Reading a designed antibody Fv against putative pterin-4-alpha-carbinolamine dehydratase, one replacement at a time

Target, a bacterial putative pterin-4-alpha-carbinolamine dehydratase: MSNLKDEKCVPCMGGIPPLSLAAIRTYQPEAPDWELLEEDGIQKIRRNFAFDKYPLALAFVQQVGMLAEDEGHHPVMVVEWGRVTVTWWTHKIKGLHRNDFIMAAKSDDLYQALVAN

Starting antibody Fv, heavy chain (H:) and light chain (L:), each numbered sequentially from its first residue: VH: QVQLQESGPGLVKPSQTLSLSCTVSGGSEEKRRSADSWIRQYPGKGLEWIGYIILKRFTNYNPSLKSRITISQHTSENQFSLKLNSVTVADTAVYYCARLELPTSRANNRRIWGQGTMVTVSS VL: QSVLTQPPSASGSPGQSVTISCTGTSSEIGSVGVVSWYQHHPGKAPKLIISEVSKRPSGVPDRFSGSKSGNTASLTVSGLQAEDEAEYYCSSVTYNASRVFGGGTKLTVL

The predicted pose of the binder on its target:
Amino acid sequence: MSNLKDEKCVPCMGGIPPLSLAAIRTYQPEAPDWELLEEDGIQKIRRNFAFDKYPLALAFVQQVGMLAEDEGHHPVMVVEWGRVTVTWWTHKIKGLHRNDFIMAAKSDDLYQALVAN
Amino acid sequence: QVQLQESGPGLVKPSQTLSLSCTVSGGSEEKRRSADSWIRQYPGKGLEWIGYIILKRFTNYNPSLKSRITISQHTSENQFSLKLNSVTVADTAVYYCARLELPTSRANNRRIWGQGTMVTVSS
Amino acid sequence: QSVLTQPPSASGSPGQSVTISCTGTSSEIGSVGVVSWYQHHPGKAPKLIISEVSKRPSGVPDRFSGSKSGNTASLTVSGLQAEDEAEYYCSSVTYNASRVFGGGTKLTVL
Repeated sequence: MSNLKDEKCVPCMGGIPPLSLAAIRTYQPEAPDWELLEEDGIQKIRRNFAFDKYPLALAFVQQVGMLAEDEGHHPVMVVEWGRVTVTWWTHKIKGLHRNDFIMAAKSDDLYQALVAN
Repeated sequence: QVQLQESGPGLVKPSQTLSLSCTVSGGSEEKRRSADSWIRQYPGKGLEWIGYIILKRFTNYNPSLKSRITISQHTSENQFSLKLNSVTVADTAVYYCARLELPTSRANNRRIWGQGTMVTVSS
Repeated sequence: QSVLTQPPSASGSPGQSVTISCTGTSSEIGSVGVVSWYQHHPGKAPKLIISEVSKRPSGVPDRFSGSKSGNTASLTVSGLQAEDEAEYYCSSVTYNASRVFGGGTKLTVL
């Protein structure tokens, strides 16, 4: 069983290939609400997070931002009224790395602590 | 049948630091992520949220108490703690620990409380 | 800091329905508060019975339901049973990600 939730990101050394689709499918159960997509030939994972108030959405973005800084791996985030969209991918390899799924699982944890706690 | 148990001193003198721990037992051998919280109840009054910690690092504290609080999760994941600095008689309360097991599901019992421990702040 | 307002007591006969209200400001409840309800029997740990306004955790009977309208959240207990006699607290997450609680309602089953 994968325990992505317990892992730290590792530095991604350039020159390795992105995860294969088969490898992606082994990680998806740890981040089940994240959509696999492709933009300009680059595979990414994305989730929309719902919020009732903009200040709570900002608090979530701030927490994901601090997590990203701690781990040395950063997402694209779009903040709008009622929603935050988070997209993870690894620029150095132009695709998905194990790190992206680690960060997706931790992003989910931060959201649930804010809204379900 | 996860259970939480608060422990710490029942009596603390004013100006000292109140230190409590919460021990989690009765769970599966599998490690679980959690958001771990502290809540208190004043004598004859309602509940006051103190704060939580998640991923051993990210905290959210009651603004009225924030300058005096530290909540920590321990590496073993079966223990977390509260420190409240510079206590006064107004900090006398029953203190509860609580755990939100992660990831949550829509139908799962997602938050478990301890039974509480009485802390009295008195000379 | 605001305290959510609950009636101090409520009562009902076995088999009846009782609704407990929880009123706050628009920043506490409003169109957007994330409301939870806790059941507390004397001598036991509090138990979450409703989260996110209306969601029941696993193991909570479906006779417990939650709703929200305007600045008021409501917990409805239908088909009252003696074991439902307890103290009930609402809680919400505010704009600044703080959690606030109501003062509690003592439910008596007659």

Every structure and every statement about binding here comes from computed models of the interface, not from laboratory measurement.

The first candidate puts tryptophan in place of L:Val32, in CDR-L1. Against the starting design, which is the running best for now, it is predicted to bind much more weakly. In the starting design L:Val32 is a small greasy contact on the target's Asp52. With tryptophan, the model no longer settles on a trustworthy placement of the binder, so there are no new contacts worth reading. A likely reason is size: tryptophan is far bulkier than valine, and this spot may have no room for it. The starting design stays the running best.

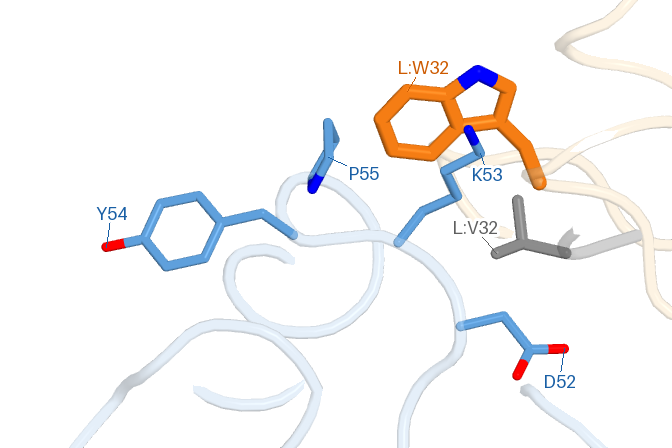
Close-up of tryptophan in place of L:Val32, laid onto the earlier design's pose, with the old side chain in gray, the new one in orange and target residues Asp52, Lys53, Tyr54 and Pro55 in blue. Each close-up shows one of several predicted models, with close polar atoms joined by dashes; a bond that most other predictions lack is treated as absent in the text.

Next comes glutamine in place of H:Leu100, in CDR-H3. Predicted affinity is essentially unchanged. The leucine packs on the target's Asn117, while the glutamine holds no steady contact at all. Other contacts shift around it: H:Phe58 now reaches the target's Gln63, and L:Ser36 and the backbone of L:Val34 each hydrogen-bond to Asn117, but L:Val34 stops packing on Val115 and L:Arg99 loses its hydrogen bond to the backbone of Asn117. These gains and losses may roughly cancel. The replacement is not carried forward.

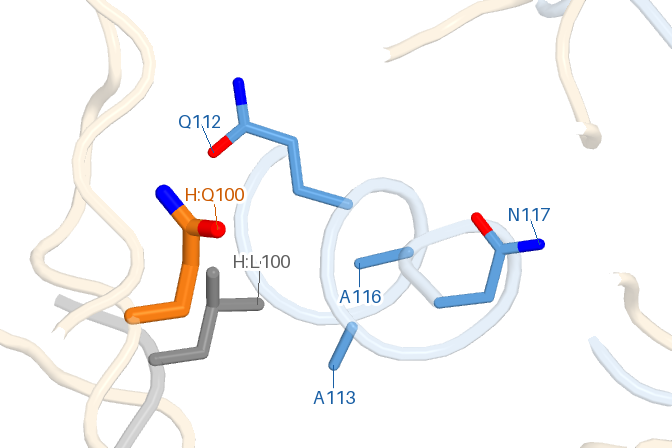
Close-up of glutamine in place of H:Leu100, with target residues Gln112, Ala113, Ala116 and Asn117.

Two positions along the same loop, this candidate has asparagine in place of H:Leu102. It is predicted to bind more weakly than the running best. The leucine packs on the target's Asp109; the asparagine hydrogen-bonds to that same residue instead. H:Arg106 also gains a salt bridge with the target's Asp33, yet H:Thr104 loses both its hydrogen bond and its packing on Gln112. The new polar contacts apparently don't make up for the greasy surface given away and the lost grip on Gln112. H:Leu102 stays.

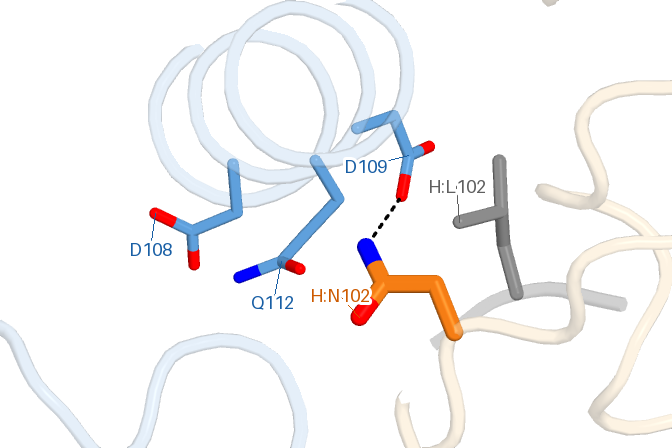
Close-up of asparagine in place of H:Leu102, with target residues Asp108, Asp109 and Gln112.

In CDR-H2, the next replacement is phenylalanine in place of H:Tyr52. This one is predicted to impair binding. The listed contacts don't show why: tyrosine and phenylalanine both pack on the target's Ala113, and nothing else changes. The only chemical difference is the tyrosine's hydroxyl group, so it is reasonable to suspect that this polar group is useful here, though no contact in this model proves it. The tyrosine is kept.

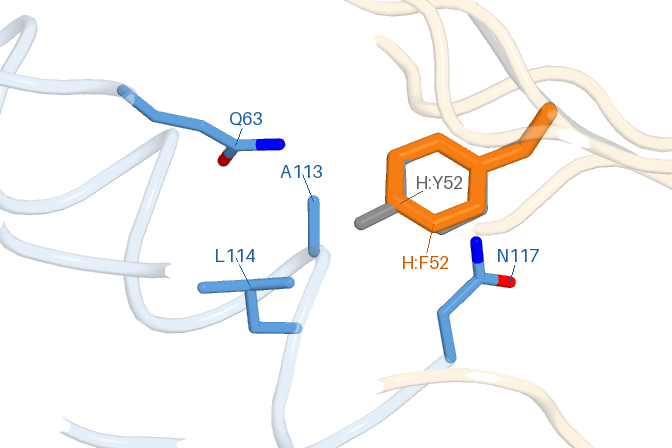
Close-up of phenylalanine in place of H:Tyr52, with target residues Gln63, Ala113, Leu114 and Asn117.

Still in CDR-H2, the next candidate carries isoleucine in place of H:Phe58. It is predicted to bind more tightly, and it becomes the running best. The phenylalanine packs on the target's Met66, Leu67 and Leu110. The isoleucine keeps Met66 and Leu110 and trades Leu67 for Gln63. Nearby, H:Tyr52 gains a hydrogen bond to Gln63. One plausible reading is that a smaller side chain, still fully greasy, suits this patch and leaves its neighbor better placed.

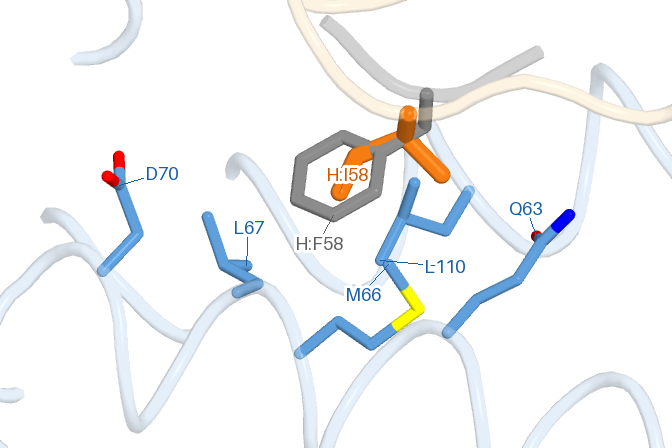
Close-up of isoleucine in place of H:Phe58, with target residues Gln63, Met66, Leu67, Asp70 and Leu110.

The following candidate has tryptophan in place of H:Ile54, again in CDR-H2. Predicted affinity falls sharply. In the running best, the isoleucine packs on the target's Asp109 and Leu110. The tryptophan finds no steady contact, and the whole binder shifts on the target. H:Leu55 lets go of Lys106 and Leu110, and H:Ile58 lets go of Leu110. The extra bulk probably can't be fitted in without pushing the loop off its greasy footing. The isoleucine remains.

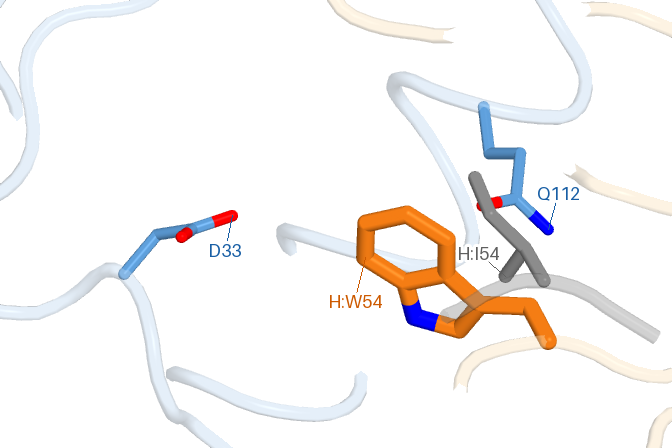
Close-up of tryptophan in place of H:Ile54, with the old binder laid onto the new pose and target residues Asp33 and Gln112 shown.

Back in CDR-H3, serine goes in place of H:Pro103. The predictions barely separate this candidate from the running best. The proline only grazes the target's Lys5 and Gln112, whereas the serine's backbone hydrogen-bonds to Gln112. H:Asn109 also hydrogen-bonds to Gln112 and H:Leu55 reaches Leu67, while H:Leu100 loses its packing on Asn117. More contacts on paper bring no predicted gain, and the list doesn't say why. The proline stays.

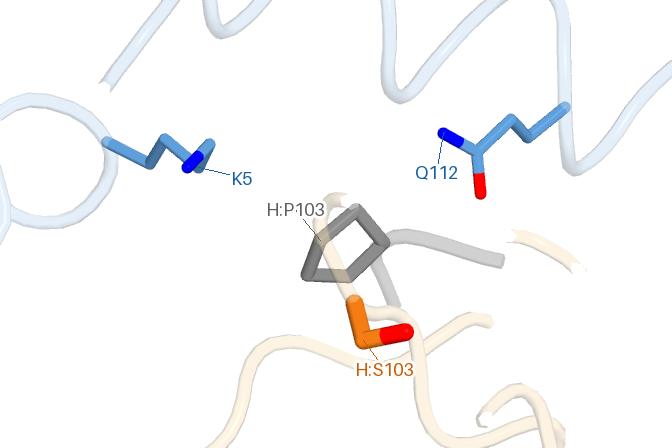
Close-up of serine in place of H:Pro103, with target residues Lys5 and Gln112.

On the light chain, in CDR-L3, this candidate has histidine in place of L:Arg99. Predicted affinity rises, and the replacement is carried forward. This is a surprise if you count bonds: the arginine side chain hydrogen-bonds to the backbone of the target's Ala113, Leu114 and Asn117, and the histidine keeps only the one to Leu114, along with the packing on Asn117. Elsewhere, H:Arg33 packs on Asp109, H:Leu55 on Leu67, and L:Ser31 hydrogen-bonds to Lys53, while H:Leu100 leaves Asn117. The smaller histidine may simply sit more comfortably here, but the contacts don't settle it.

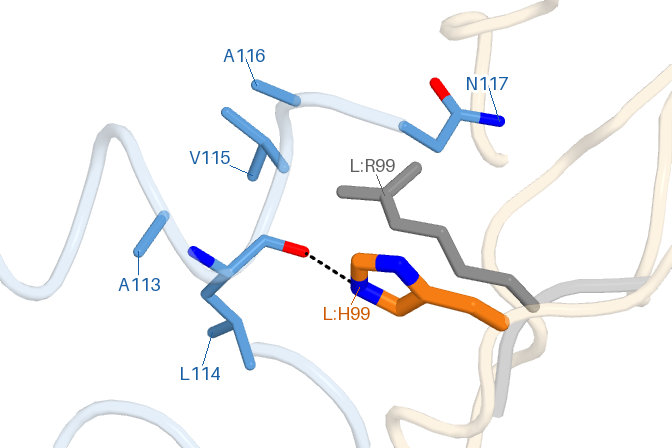
Close-up of histidine in place of L:Arg99, with target residues Ala113, Leu114, Val115, Ala116 and Asn117.

In CDR-L1, glycine now stands in place of L:Val34. The change is predicted to improve binding, and this candidate becomes the running best. What position 34 contributes directly is a hydrogen bond from its backbone to the target's Asn117, and glycine keeps it. Around it, L:Val32 now packs on Ala50 and Val115, and the backbone of L:Ser27 hydrogen-bonds to Lys53; the backbone of L:Ser91 loses a hydrogen bond to Asn117. Removing the valine side chain may make room for L:Val32 to settle against the target.

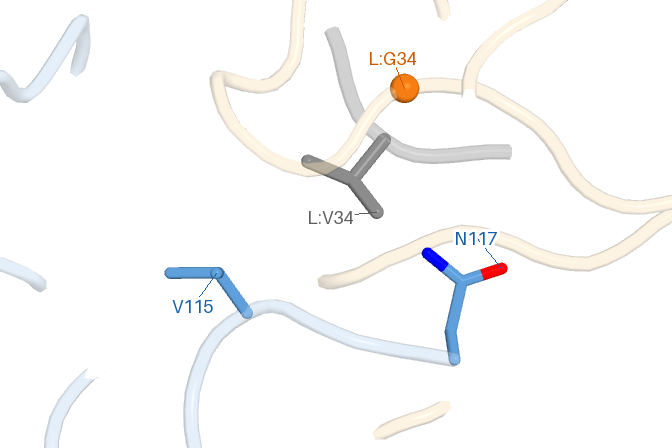
Close-up of glycine in place of L:Val34, with target residues Val115 and Asn117.

Valine in place of H:Ile54 revisits a CDR-H2 position. Predicted affinity holds about level with the running best. The isoleucine packs on the target's Asp109 and Leu110, and the valine on Ala113 instead. H:Ala35 joins in on Ala113, and H:Leu55 picks up Asp109. Valine is only slightly smaller and just as greasy, which fits the small effect. The isoleucine is retained.

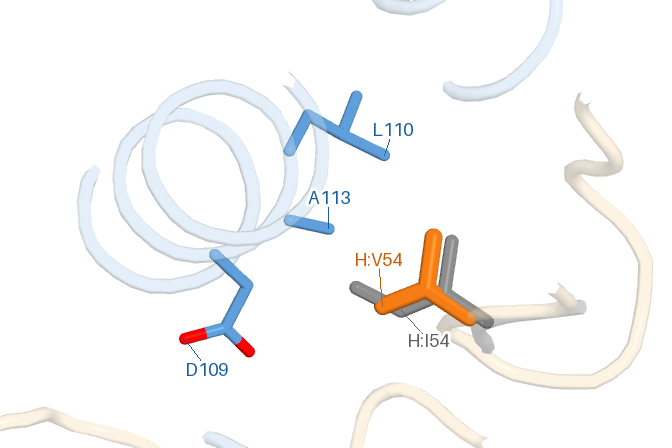
Close-up of valine in place of H:Ile54, with target residues Asp109, Leu110 and Ala113.

The next candidate places asparagine in place of L:Ser31, in CDR-L1. It comes out even with the running best. The serine merely brushes the target's Asp52 and Lys53, while the asparagine makes a hydrogen bond to Lys53. Against that, the backbone of L:Ser27 loses its own hydrogen bond to Lys53, L:Val32 leaves Ala50, and L:Ser91 loses a hydrogen bond to Asn117. One polar contact appears to be bought with others, and the serine stays.

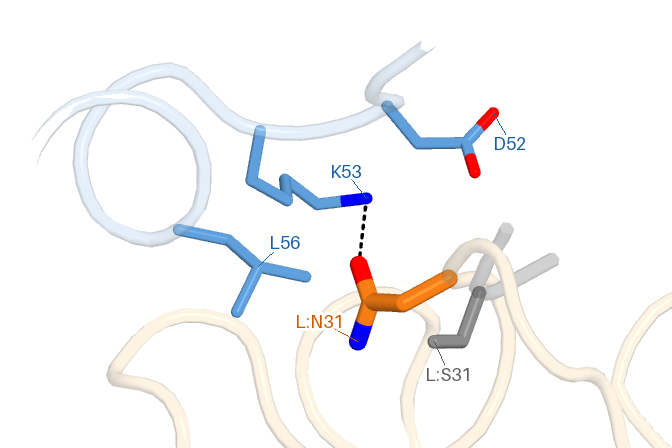
Close-up of asparagine in place of L:Ser31, with target residues Asp52, Lys53 and Leu56.

Further along CDR-L1, asparagine goes in place of L:Ser36. This candidate is predicted to bind more weakly. The serine meets the target's Asn117 in three ways: a hydrogen bond from its backbone, another from its side chain, and packing. The asparagine keeps the last two but loses the backbone bond. Its larger side chain may hold the loop slightly away from its preferred position. The serine is kept.

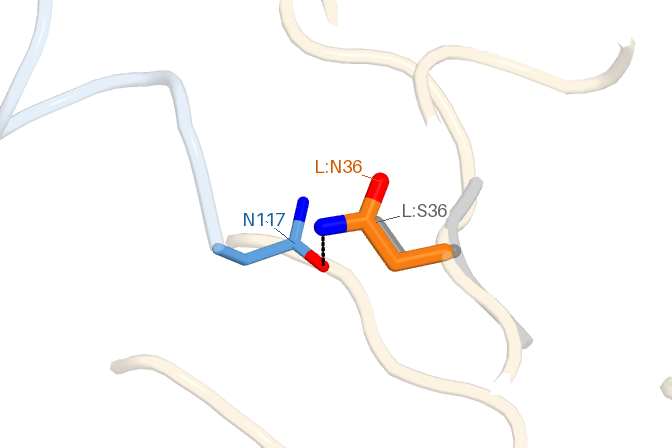
Close-up of asparagine in place of L:Ser36, with target residue Asn117.

In CDR-L3, the replacement is tryptophan in place of L:Tyr95. No real change in binding is predicted. The tyrosine packs on the target's Pro55 and pairs backbone to backbone with Leu56. The tryptophan does both and also packs on Lys53. Both are large, flat aromatic side chains, which probably explains why the swap is tolerated. The running best doesn't change.

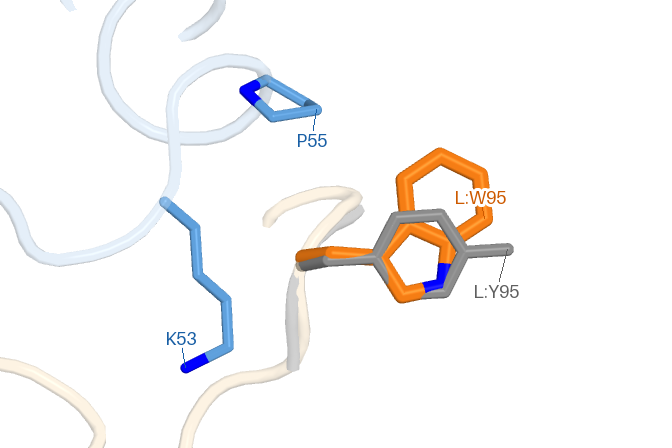
Close-up of tryptophan in place of L:Tyr95, with target residues Lys53 and Pro55.

Another candidate at a familiar CDR-H2 position has arginine in place of H:Tyr52. It is predicted to bind far more weakly. In the running best, the tyrosine hydrogen-bonds to the target's Gln63 and packs on Ala113. The arginine still packs on Ala113 and its side chain hydrogen-bonds to that residue's backbone, but the bond to Gln63 is gone, and L:His99 loses its hydrogen bond to the backbone of Leu114. A charged, flexible chain seems a poor substitute for an aromatic ring with a hydroxyl. The tyrosine stays.

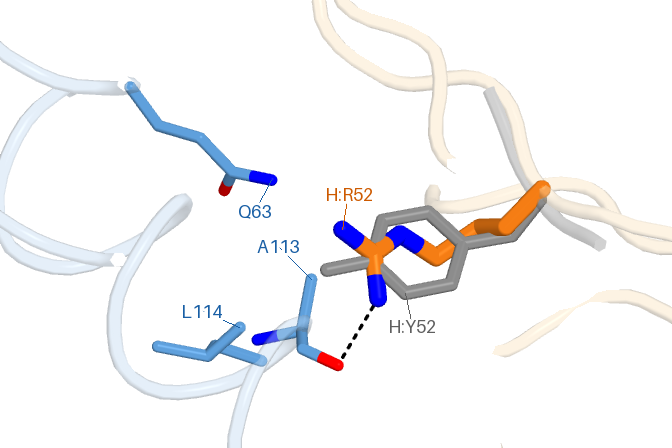
Close-up of arginine in place of H:Tyr52, with target residues Gln63, Ala113 and Leu114.

CDR-H3 gets proline in place of H:Leu100. This is predicted to impair binding. The leucine, which packs on the target's Ala116 in the running best, gives way to a proline with no steady contact. The damage spreads: H:Leu102 loses its packing on Asp109 and Gln112, and H:Arg111 loses its hydrogen bond to the backbone of Ala116. Glutamine at this position also lost its own contact without a predicted penalty, so the trouble more likely lies in proline's rigidity disturbing the rest of the loop. The leucine remains.

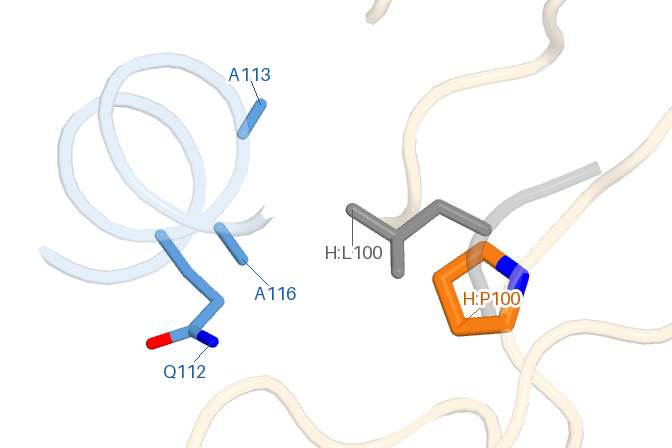
Close-up of proline in place of H:Leu100, with target residues Gln112, Ala113 and Ala116.

In CDR-L1, aspartate is tried in place of L:Glu28. The predictions show no meaningful difference. The glutamate only skims the target's Lys53, and the shorter aspartate, with the same charge, has no steady contact. The backbone hydrogen bond to Lys53 passes from L:Ser27 to L:Ser26, while L:Val32 leaves Ala50 and L:Ser91 loses a hydrogen bond to Asn117. A side chain that contributes so little directly can probably be shortened at little cost. The glutamate stays.

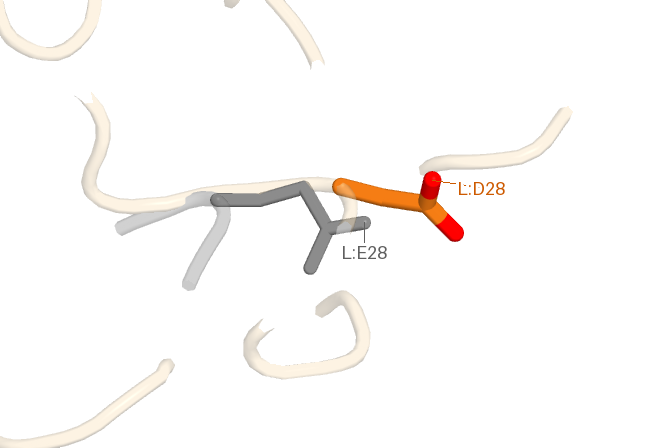
Close-up of aspartate in place of L:Glu28, where no target residue is close enough to be drawn.

This candidate has tryptophan in place of H:Arg33, in CDR-H1. Predicted affinity falls. The arginine packs on the target's Lys5 and forms a salt bridge with Asp109. The tryptophan packs on Lys5, Asp6 and Lys106, a broader contact, but it can't form the salt bridge, and H:Leu102 loses its packing on Gln112. Losing the charge pairing with Asp109 is the likeliest cause. The arginine stays.

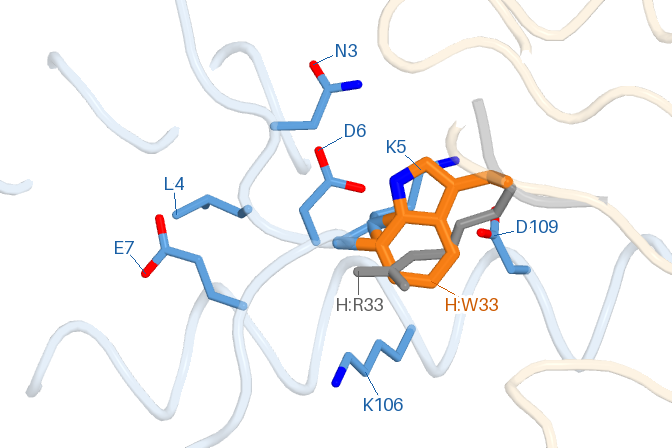
Close-up of tryptophan in place of H:Arg33, with target residues Asn3, Leu4, Lys5, Asp6, Glu7, Lys106 and Asp109.

The overall best is therefore the design with three replacements: isoleucine at H:58, histidine at L:99 and glycine at L:34. It is predicted to bind far more tightly than the starting design, and the model is confident in its interface.

Final antibody Fv, heavy chain then light chain: VH: QVQLQESGPGLVKPSQTLSLSCTVSGGSEEKRRSADSWIRQYPGKGLEWIGYIILKRITNYNPSLKSRITISQHTSENQFSLKLNSVTVADTAVYYCARLELPTSRANNRRIWGQGTMVTVSS VL: QSVLTQPPSASGSPGQSVTISCTGTSSEIGSVGGVSWYQHHPGKAPKLIISEVSKRPSGVPDRFSGSKSGNTASLTVSGLQAEDEAEYYCSSVTYNASHVFGGGTKLTVL

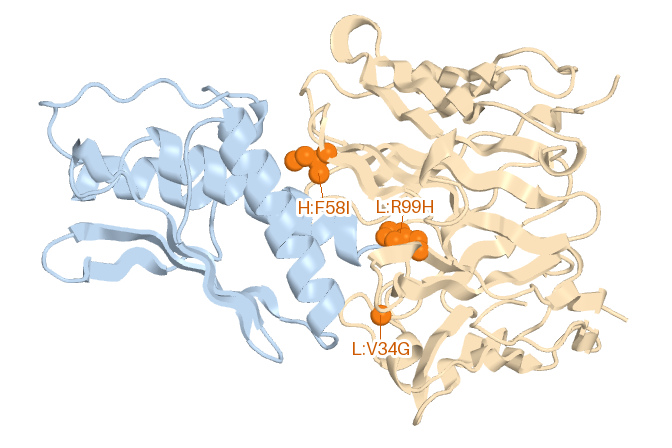
The whole final complex, with the target in pale blue, the binder in pale orange and the side chains that differ from the start as orange spheres.

As for what this target wants from a binder, the predictions favor a greasy CDR-H2 of modest size. H:54 takes isoleucine or valine but not tryptophan, and isoleucine beats phenylalanine at H:58, against Gln63, Leu67 and Leu110. H:52 wants tyrosine: losing the hydroxyl costs something, and arginine costs much more. H:33 favors a positive charge facing Asp109. H:Arg57 pairs with Asp70 in the same way, though no replacement tests it. In CDR-H3, leucine at H:102 is preferred to asparagine, while H:100 tolerates glutamine but not proline.

On the light chain, the favored pattern is small residues in CDR-L1 around the target's Asn117: glycine at L:34 and serine at L:36. Valine suits L:32, where tryptophan is strongly disfavored. L:95 accepts either large aromatic tried against Pro55, and histidine is preferred to arginine at L:99, for reasons the contacts leave open. Above all, avoid forcing bulk into tight spots, and don't expect an extra hydrogen bond to help by itself: several candidates gain one with no predicted benefit.